A surface that mixes lysine and arginine with aspartate and glutamate poses an awkward chemical problem: a binder must repay the cost of stripping water from both kinds of charge while fitting the nonpolar groups between them. The largely helical site considered here belongs to a Staphylococcus ribosomal protein eL8/eL30/eS12/Gadd45 domain-containing protein, and the binder is a nanobody. Structures and outcomes alike are computed, with each effect inferred by comparing predicted interfaces rather than measured.

Target: MTKEQIFNFLGLAMRARKVKVGESVLISEIKKRNIKLVILSTDASDNAKKNIKNKCDTYHVPFRVFGTRVELGQSLGKEERVNVGVTDSGFSKKLMSMIDEYCKE

Starting nanobody: EVQLVESGGGLVQAGGSLRLSCAASGFTVSSYDMYWYRQAPGKQRVVVASIGRSGSTTYSNSVKGRFTISRDNAKNTVYLQMNSLKPEDTAVYYCARDLRRTGGDPQHWGQGTQVTVSS

In silico complex, binder last:
Amino acid sequence: MTKEQIFNFLGLAMRARKVKVGESVLISEIKKRNIKLVILSTDASDNAKKNIKNKCDTYHVPFRVFGTRVELGQSLGKEERVNVGVTDSGFSKKLMSMIDEYCKE
Amino acid sequence: EVQLVESGGGLVQAGGSLRLSCAASGFTVSSYDMYWYRQAPGKQRVVVASIGRSGSTTYSNSVKGRFTISRDNAKNTVYLQMNSLKPEDTAVYYCARDLRRTGGDPQHWGQGTQVTVSS
């Protein structure tokens, strides 16, 4: 499993309109129970990670820390992104599986 | 022992060019995703470029079109060609090996090489 494979699949989710970006949008959608996975960049600040993790814990949303903000942004055809929300359970399950496989030594 | 040694930094006028080198030992650069980071005075280290195992590259918006990351597998070395340099590129530049874990800190990087761009 490579980072490129994971980012390509995230790009597919974006083209299928199953991705939300932006912290305020993401928090709003988490509260509405619309987010099935949150991906945080590895280079997000500790405070930013803690804030989003706390919202995910409260609303029972899985999260992963994966990719730099540059890599995440490029995968979506966007500027740098520190957080990404996936709204579809199928895409979310596959992405979590891919990320978990990649992070094994 | 894993080591990364950056070189090629220096003082250059705005509009100039520099080529940074990252010589790696203790591992094969083509087996890992490799990164260049920079740290401006009083700022956090931020990623500026990456090269994946497949050879795919990424660039931060601030350097896209001006910087090129590459590697020479025979020399086990990663490069950063820096063109059209600006004063805002002034920083210590660090090479780093792939952080395979989400949320992990970089495990190995060098002492860095200073780049200073005068106006």
């Amino acid at each position: 499993m490579t980072k490129e494979q994971i980012f390509n699949f995230l790009g597919l989710a974006m083209r299928a309109r199953k991705v939300k970006v932006g912290e305020s949008v993401l928090i709003s959608e988490i509260k509405k129970r619309n987010i099935k996975l949150v991906i945080l960049s590895t280079d997000a600040s500790d405070n930013a990670k803690k804030n989003i993790k706390n919202k995910c814990d409260t609303y029972h949303v899985p999260f992963r820390v994966f990719g730099t903000r540059v890599e995440l942004g490029q995968s979506l055809g966007k500027e740098e992104r520190v957080n990404v929300g996936v709204t579809d359970s199928g895409f979310s399950k596959k992405l979590m599986s891919m990320i978990d496989e990649y992070c094994k030594e | 022992e894993v080591q990364l040694v950056e070189s090629g930094g220096g003082l250059v006028q705005a509009g100039g060019s520099l080529r940074l080198s990252c010589a790696a030992s203790g591992f094969t650069v083509s087996s890992y995703d490799m990164y260049w980071y920079r740290q401006a005075p009083g700022k956090q280290r931020v990623v500026v470029a990456s090269i994946g195992r497949s050879g795919s590259t990424t660039y931060s918006n601030s350097v896209k079109g001006r910087f090129t990351i590459s590697r020479d597998n025979a020399k086990n070395t990663v490069y950063l060609q820096m063109n059209s340099l600006k004063p805002e590129d002034t920083a210590v530049y660090y090479c780093a090996r792939d952080l395979r874990r989400t949320g992990g800190d970089p495990q190995h990087w060098g002492q860095g090489t200073q780049v200073t761009v005068s106006s």

Numbering is sequential along each chain, with no antibody scheme, and residues are the nanobody's unless assigned to the target. Each step modifies the best design so far, the incumbent, and is judged against it.

Gln107Met, in CDR3, ranks far better and becomes the incumbent. The starting nanobody has no reliable placement on the target, whereas this one does. Methionine replaces a polar amide with a flexible nonpolar chain but makes no lasting contact here, so direct contacts do not explain the gain.

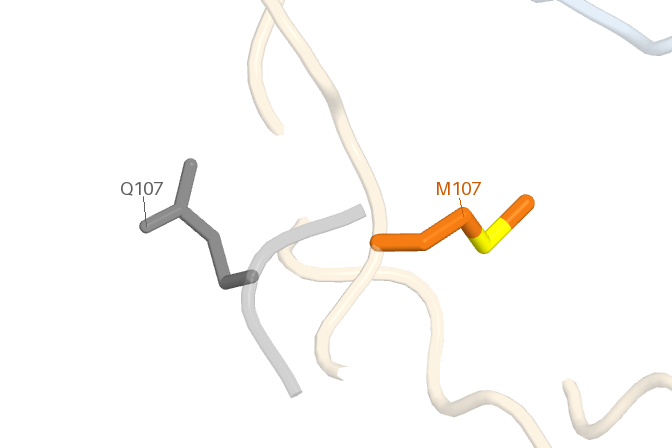
Gln107Met, with the old binder laid onto the new pose; close-ups show old side chains gray, new ones orange and target residues blue, though none is near enough here. These views use one predicted model apiece and draw its polar contacts as dashes; a bond that most other predictions lack is treated as absent in the text.

With Thr102Asp, also in CDR3, predicted binding is much weaker. Threonine rests against target Cys103, and with aspartate the complex is no longer confidently placed. A carboxylate may be too costly to desolvate beside that cysteine.

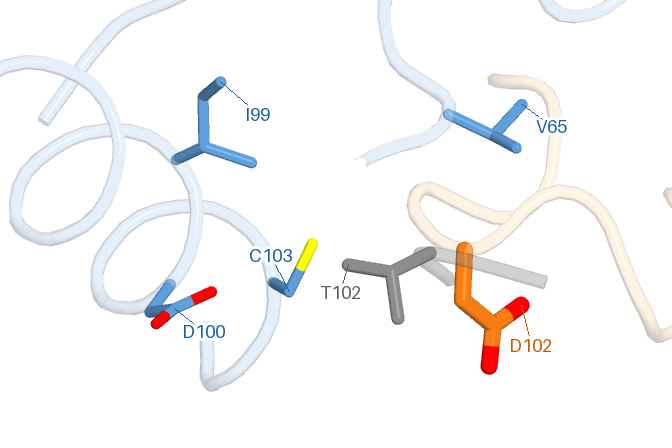
Thr102Asp with target Val65, Ile99, Asp100 and Cys103.

Tyr35Asp/Ser56Thr/Thr58Pro, spanning CDR1 and CDR2, ranks far worse. Tyr35 hydrogen-bonds to target Lys3 and Glu71 and lies against target Thr68 and Glu71, while the other two residues only graze the surface. The variant has no dependable pose. Losing the tyrosine is the obvious suspect, although proline could also disturb the backbone.

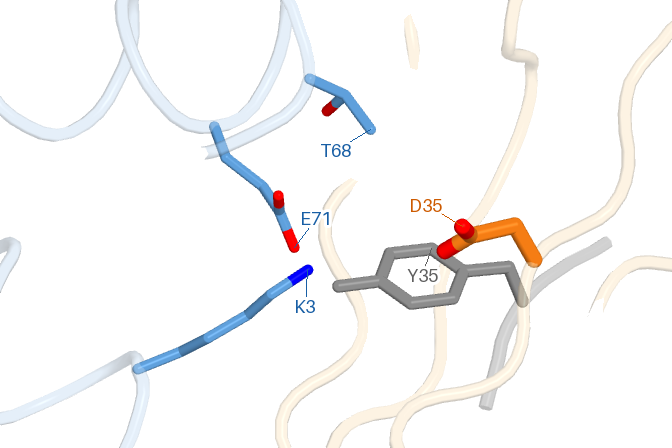
Tyr35Asp with target Lys3, Thr68 and Glu71.

Tyr35Ile alone underperforms badly in silico, again leaving the placement uncertain. Isoleucine is hydrophobic but lacks the ring's reach and its hydroxyl, which suggests that this position needs packing and hydrogen bonding together.

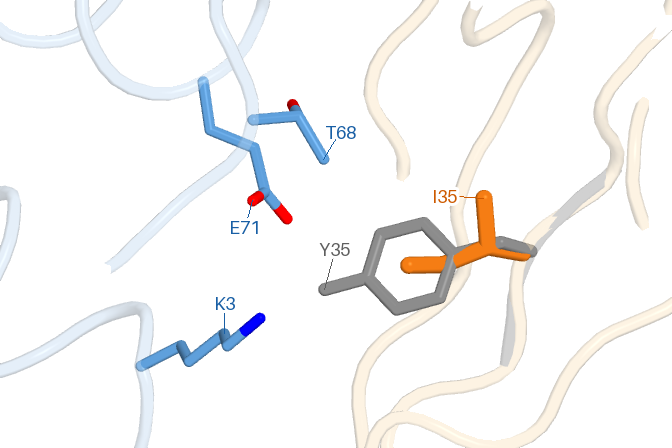
Tyr35Ile laid onto the earlier pose, with target Lys3, Thr68 and Glu71.

Asp98Tyr, in CDR3, ranks worse. Aspartate forms a salt bridge with target Lys3 and a hydrogen bond to target Tyr102. The new ring instead packs against target Thr42 and Tyr102, apparently too little compensation for those polar interactions.

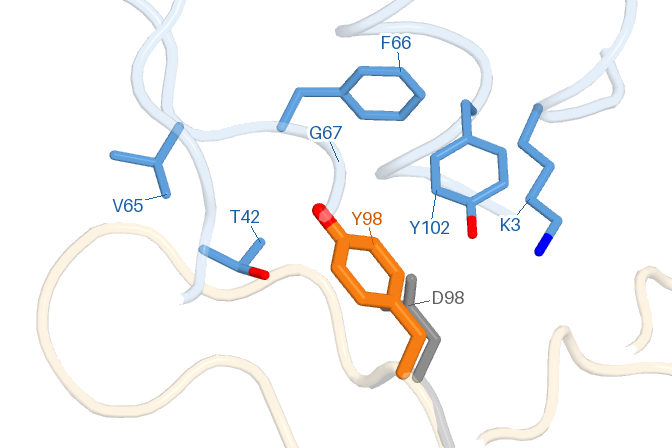
Asp98Tyr with target Lys3, Thr42, Val65 and Tyr102.

Gly52Tyr, in CDR2, strengthens predicted binding and is kept. Where glycine has no stable contact, tyrosine lies against target Lys3, Glu4 and Glu71 and hydrogen-bonds to the last of these. The ring plausibly covers the aliphatic stems of the charged side chains. Elsewhere, Thr102 gains packing with target Arg64, and Asp98 loses its hydrogen bond to target Tyr102.

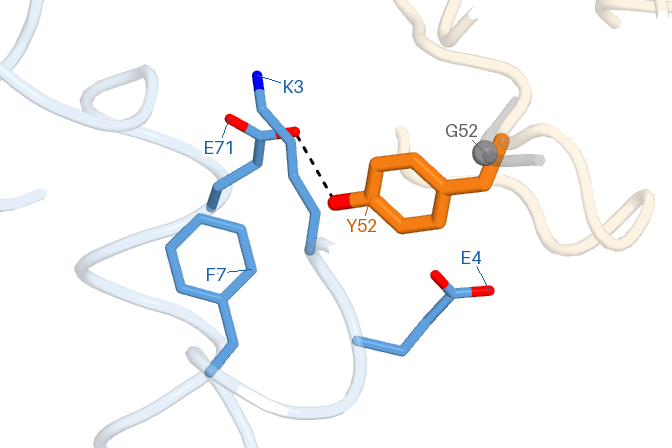
Gly52Tyr with target Lys3, Glu4, Phe7 and Glu71.

The next step, Tyr52His/Arg53Tyr/Thr102Val, ranks far worse and yields no trustworthy pose. It alters the new tyrosine, an arginine that hydrogen-bonds to the backbone of target Met1, and the threonine against target Arg64 and Cys103. Their separate effects cannot be untangled.

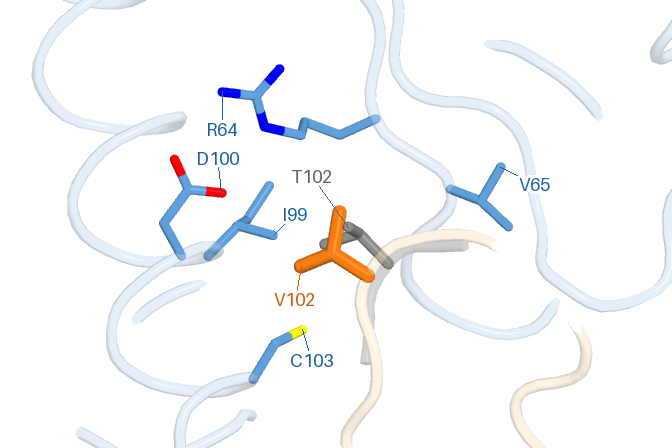
Thr102Val with target Arg64, Val65, Ile99, Asp100 and Cys103.

For Tyr52Gly/Thr58Ser/Pro106Ser, predicted binding is much weaker. Glycine gives up all the ring's contacts, position 58 still skims target Val70, Glu71 and Gln74, and position 106 in CDR3 loosens against target Thr42. The missing ring is the likeliest cause, though this step does not isolate it.

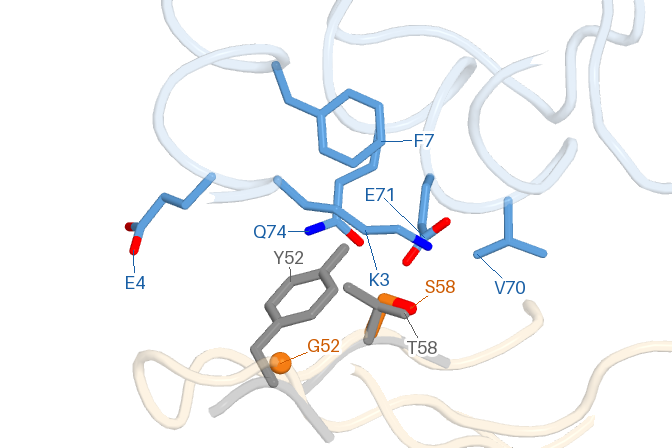
Tyr52Gly and Thr58Ser with target Lys3, Glu4, Val70, Glu71 and Gln74.

Gly103Asp, in CDR3, outperforms the incumbent in silico and replaces it. Glycine has no regular partner, and aspartate only brushes target Lys53, Phe63 and Val65. The benefit may be indirect: Asp33 gains a salt bridge with target Lys3, and framework Tyr37 gains a hydrogen bond and packing with target Asp43. Among the losses are hydrogen bonds from Arg53 and Ser54 to target Met1 and Glu4, respectively.

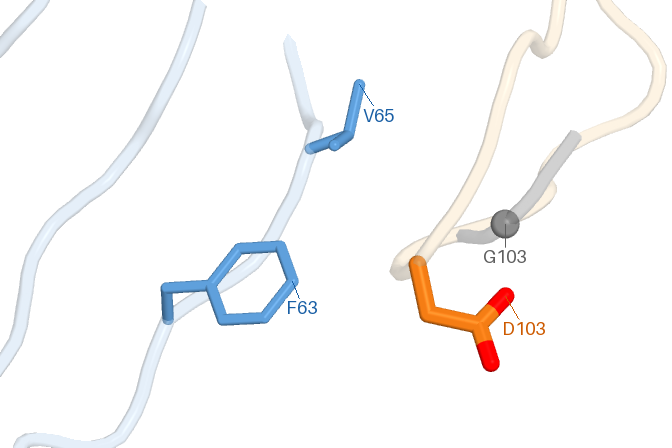
Gly103Asp with target Phe63 and Val65.

Arg53Asn, in CDR2, ranks far worse. Arginine now leans on target Tyr102 and hydrogen-bonds to its backbone, whereas the shorter asparagine merely grazes target Glu4. Asp33 also loses its salt bridge and packing, so the arginine may help position its neighbours. New polar contacts elsewhere evidently fall short.

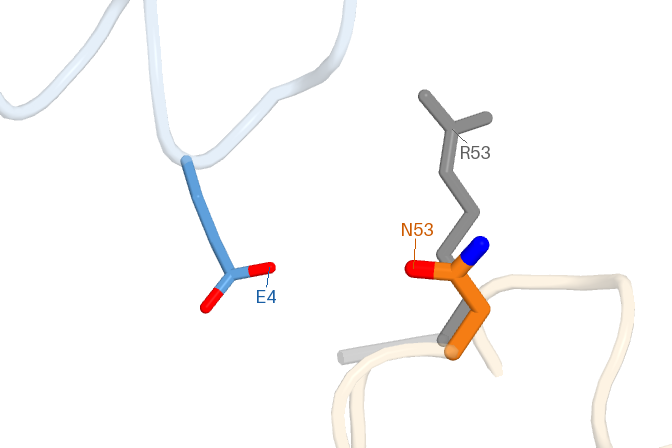
Arg53Asn, with the old binder laid onto the new pose, and target Glu4.

Tyr52Gly by itself weakens predicted binding. Contacts from this position to target Lys3, Glu4 and Glu71 vanish, the nanobody shifts, and the recent gains at Asp33 and Tyr37 are lost. The ring appears to steady the interface beyond its own patch.

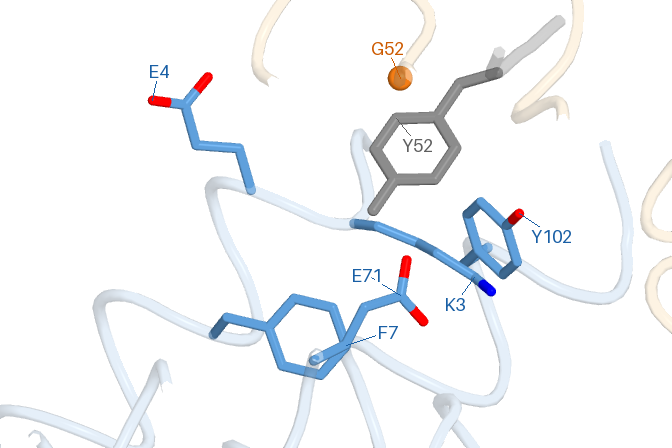
Tyr52Gly with target Lys3, Glu4, Phe7, Glu71 and Tyr102.

Thr58Ser/Leu99Asp/Pro106Ser ranks better, and all three substitutions are carried forward. Ser106 settles against target Thr42, where proline only brushes target Lys49. Ser58 acquires a light touch on target Gln74, and position 99 in CDR3 has no steady partner either way. Asp105 also nears target Asp46, a potential repulsion. No single substitution can be credited, but both serines also appear in the earlier triple with Tyr52Gly, which adds suspicion to the ring's removal there.

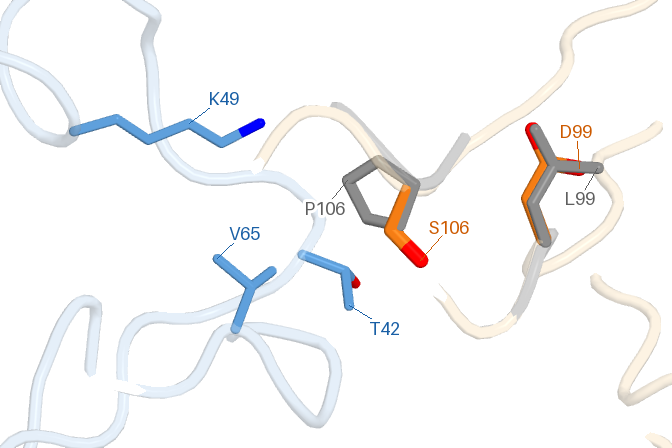
Pro106Ser and Leu99Asp with target Thr42, Lys49 and Val65.

Arg53Trp underperforms by a wide margin in silico. In this incumbent, arginine hydrogen-bonds to the backbones of target Tyr102 and Glu105, packing against the former and forming a salt bridge with the latter. Tryptophan contacts target Thr2 instead. Taken with asparagine, this suggests a need for flexible reach and positive charge that bulk cannot meet.

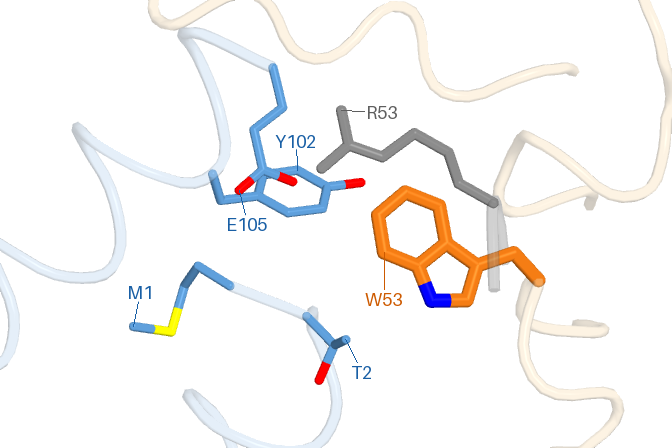
Arg53Trp with target Met1, Thr2, Tyr102 and Glu105.

After Asp33Tyr/Tyr52Ser/Ser106Pro, predicted binding is much weaker. Tyr33, in CDR1, trades the salt bridge with target Lys3 for hydrogen bonds to that residue's backbone and to target Glu4. Ser52 retains only a glancing contact with target Glu4, while Pro106 adds packing with target Val65. The nanobody moves and its framework contacts rearrange. Losing the charge pair, the ring at 52, or both may outweigh the new contacts.

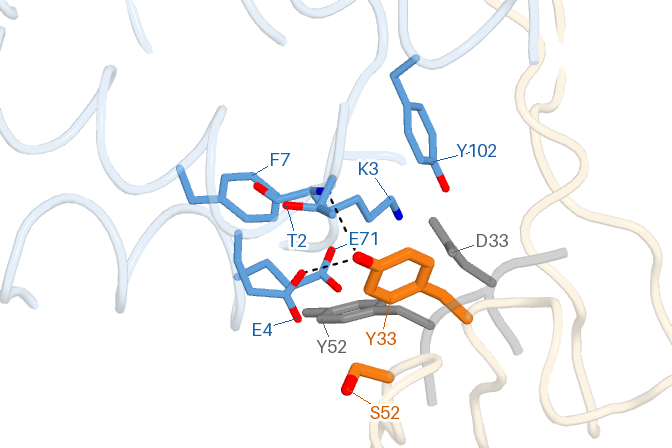
Asp33Tyr and Tyr52Ser with target Lys3, Glu4, Glu71 and Tyr102.

Asp33Met ranks far worse. Aspartate packs against target Lys3 and Tyr102, pairing with the first's charge and hydrogen-bonding to the second. Methionine leaves no reliable pose, probably because a nonpolar chain cannot replace the carboxylate.

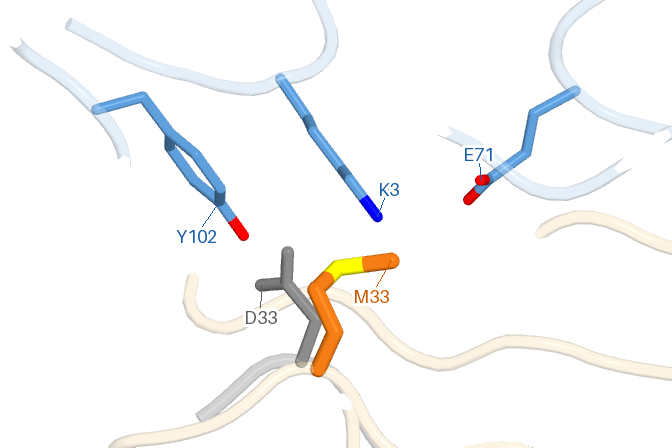
Asp33Met with target Lys3, Glu71 and Tyr102.

Tyr52Gly, applied to the present incumbent, underperforms severely in silico. Beyond the ring's own contacts, Tyr35 loses its hold on target Glu71, and the Arg45 backbone loses its hydrogen bond to target Arg69. The two tyrosines seem to cooperate around the same glutamate.

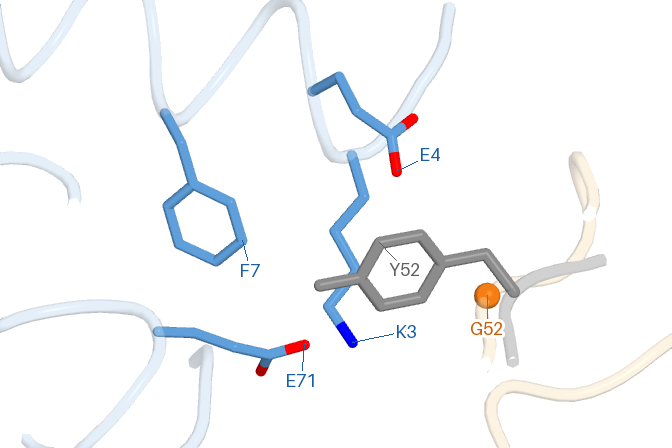
Tyr52Gly with target Lys3, Glu4, Phe7 and Glu71.

With Arg101Gly, in CDR3, predicted binding is weaker. Either residue only skims target Val65, but Thr102 loses its packing with target Arg64 and Asp105 its salt bridge with target Lys49. Glycine may loosen the loop, at a cost exceeding any relief from Asp105 leaving target Asp46.

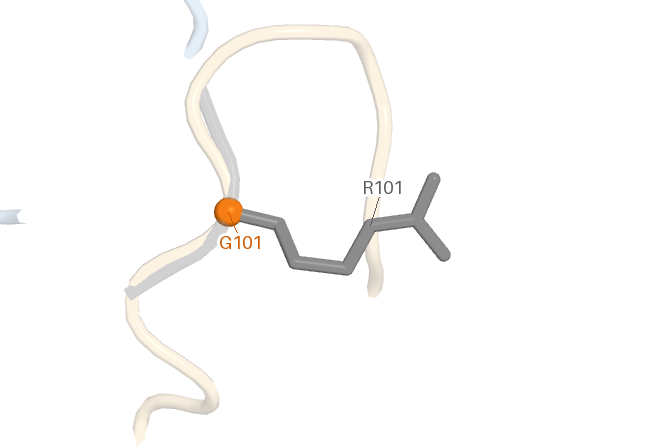
Arg101Gly, with no target residue near enough to draw.

Ser56Ala, in CDR2, ranks about the same, and the incumbent stays. A hydrogen bond to target Glu4 becomes a faint contact, Gln44 gains a hydrogen bond to target Arg69, and Asp105 loses its salt bridge. The hydroxyl appears dispensable, perhaps because water serves as well.

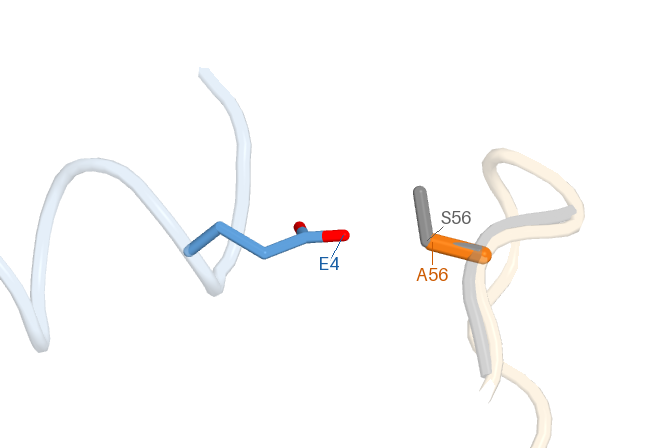
Ser56Ala with target Glu4.

The best design overall carries Gly52Tyr/Thr58Ser/Leu99Asp/Gly103Asp/Pro106Ser/Gln107Met. It ranks far better than the start and has a confidently predicted interface.

Its sequence: EVQLVESGGGLVQAGGSLRLSCAASGFTVSSYDMYWYRQAPGKQRVVVASIYRSGSTSYSNSVKGRFTISRDNAKNTVYLQMNSLKPEDTAVYYCARDDRRTDGDSMHWGQGTQVTVSS

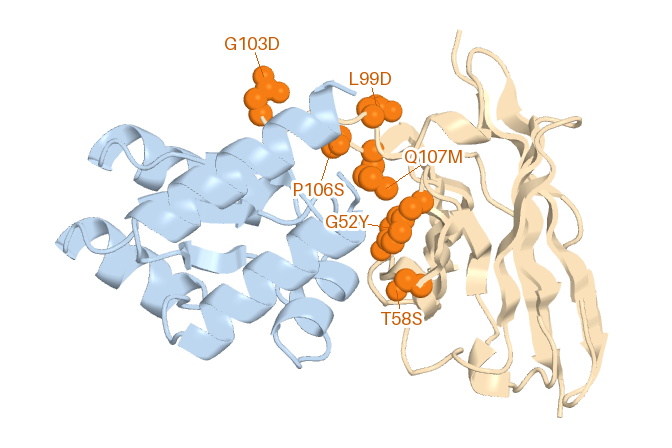
The final complex, with the target pale blue, the nanobody pale orange and side chains that differ from the start as orange spheres.

The predictions favor a binder organized around target Lys3 and Glu71. Carboxylates at 33 and 98 pair with the lysine, while tyrosines at 35 and 52 supply both packing and hydrogen bonds. Arginine is preferred at 53, reaching target Tyr102 and Glu105. The framework extends the interface through Tyr37 at target Asp43, the Arg45 backbone at target Arg69, and Val47 against target Thr68 and Val70.

In CDR3, the models favor neutral Thr102 against target Arg64 and Cys103, with its backbone bonded to that of target Val65. They also favor Asp103, whose backbone ultimately bonds to target Lys53, and Met107, which ends up beside Ser106 against target Thr42, although both gains may be indirect. Position 56 tolerates alanine. The predictions argue against shrinking either tyrosine, neutralizing 33, 53 or 98, or putting aspartate at 102 or glycine at 101.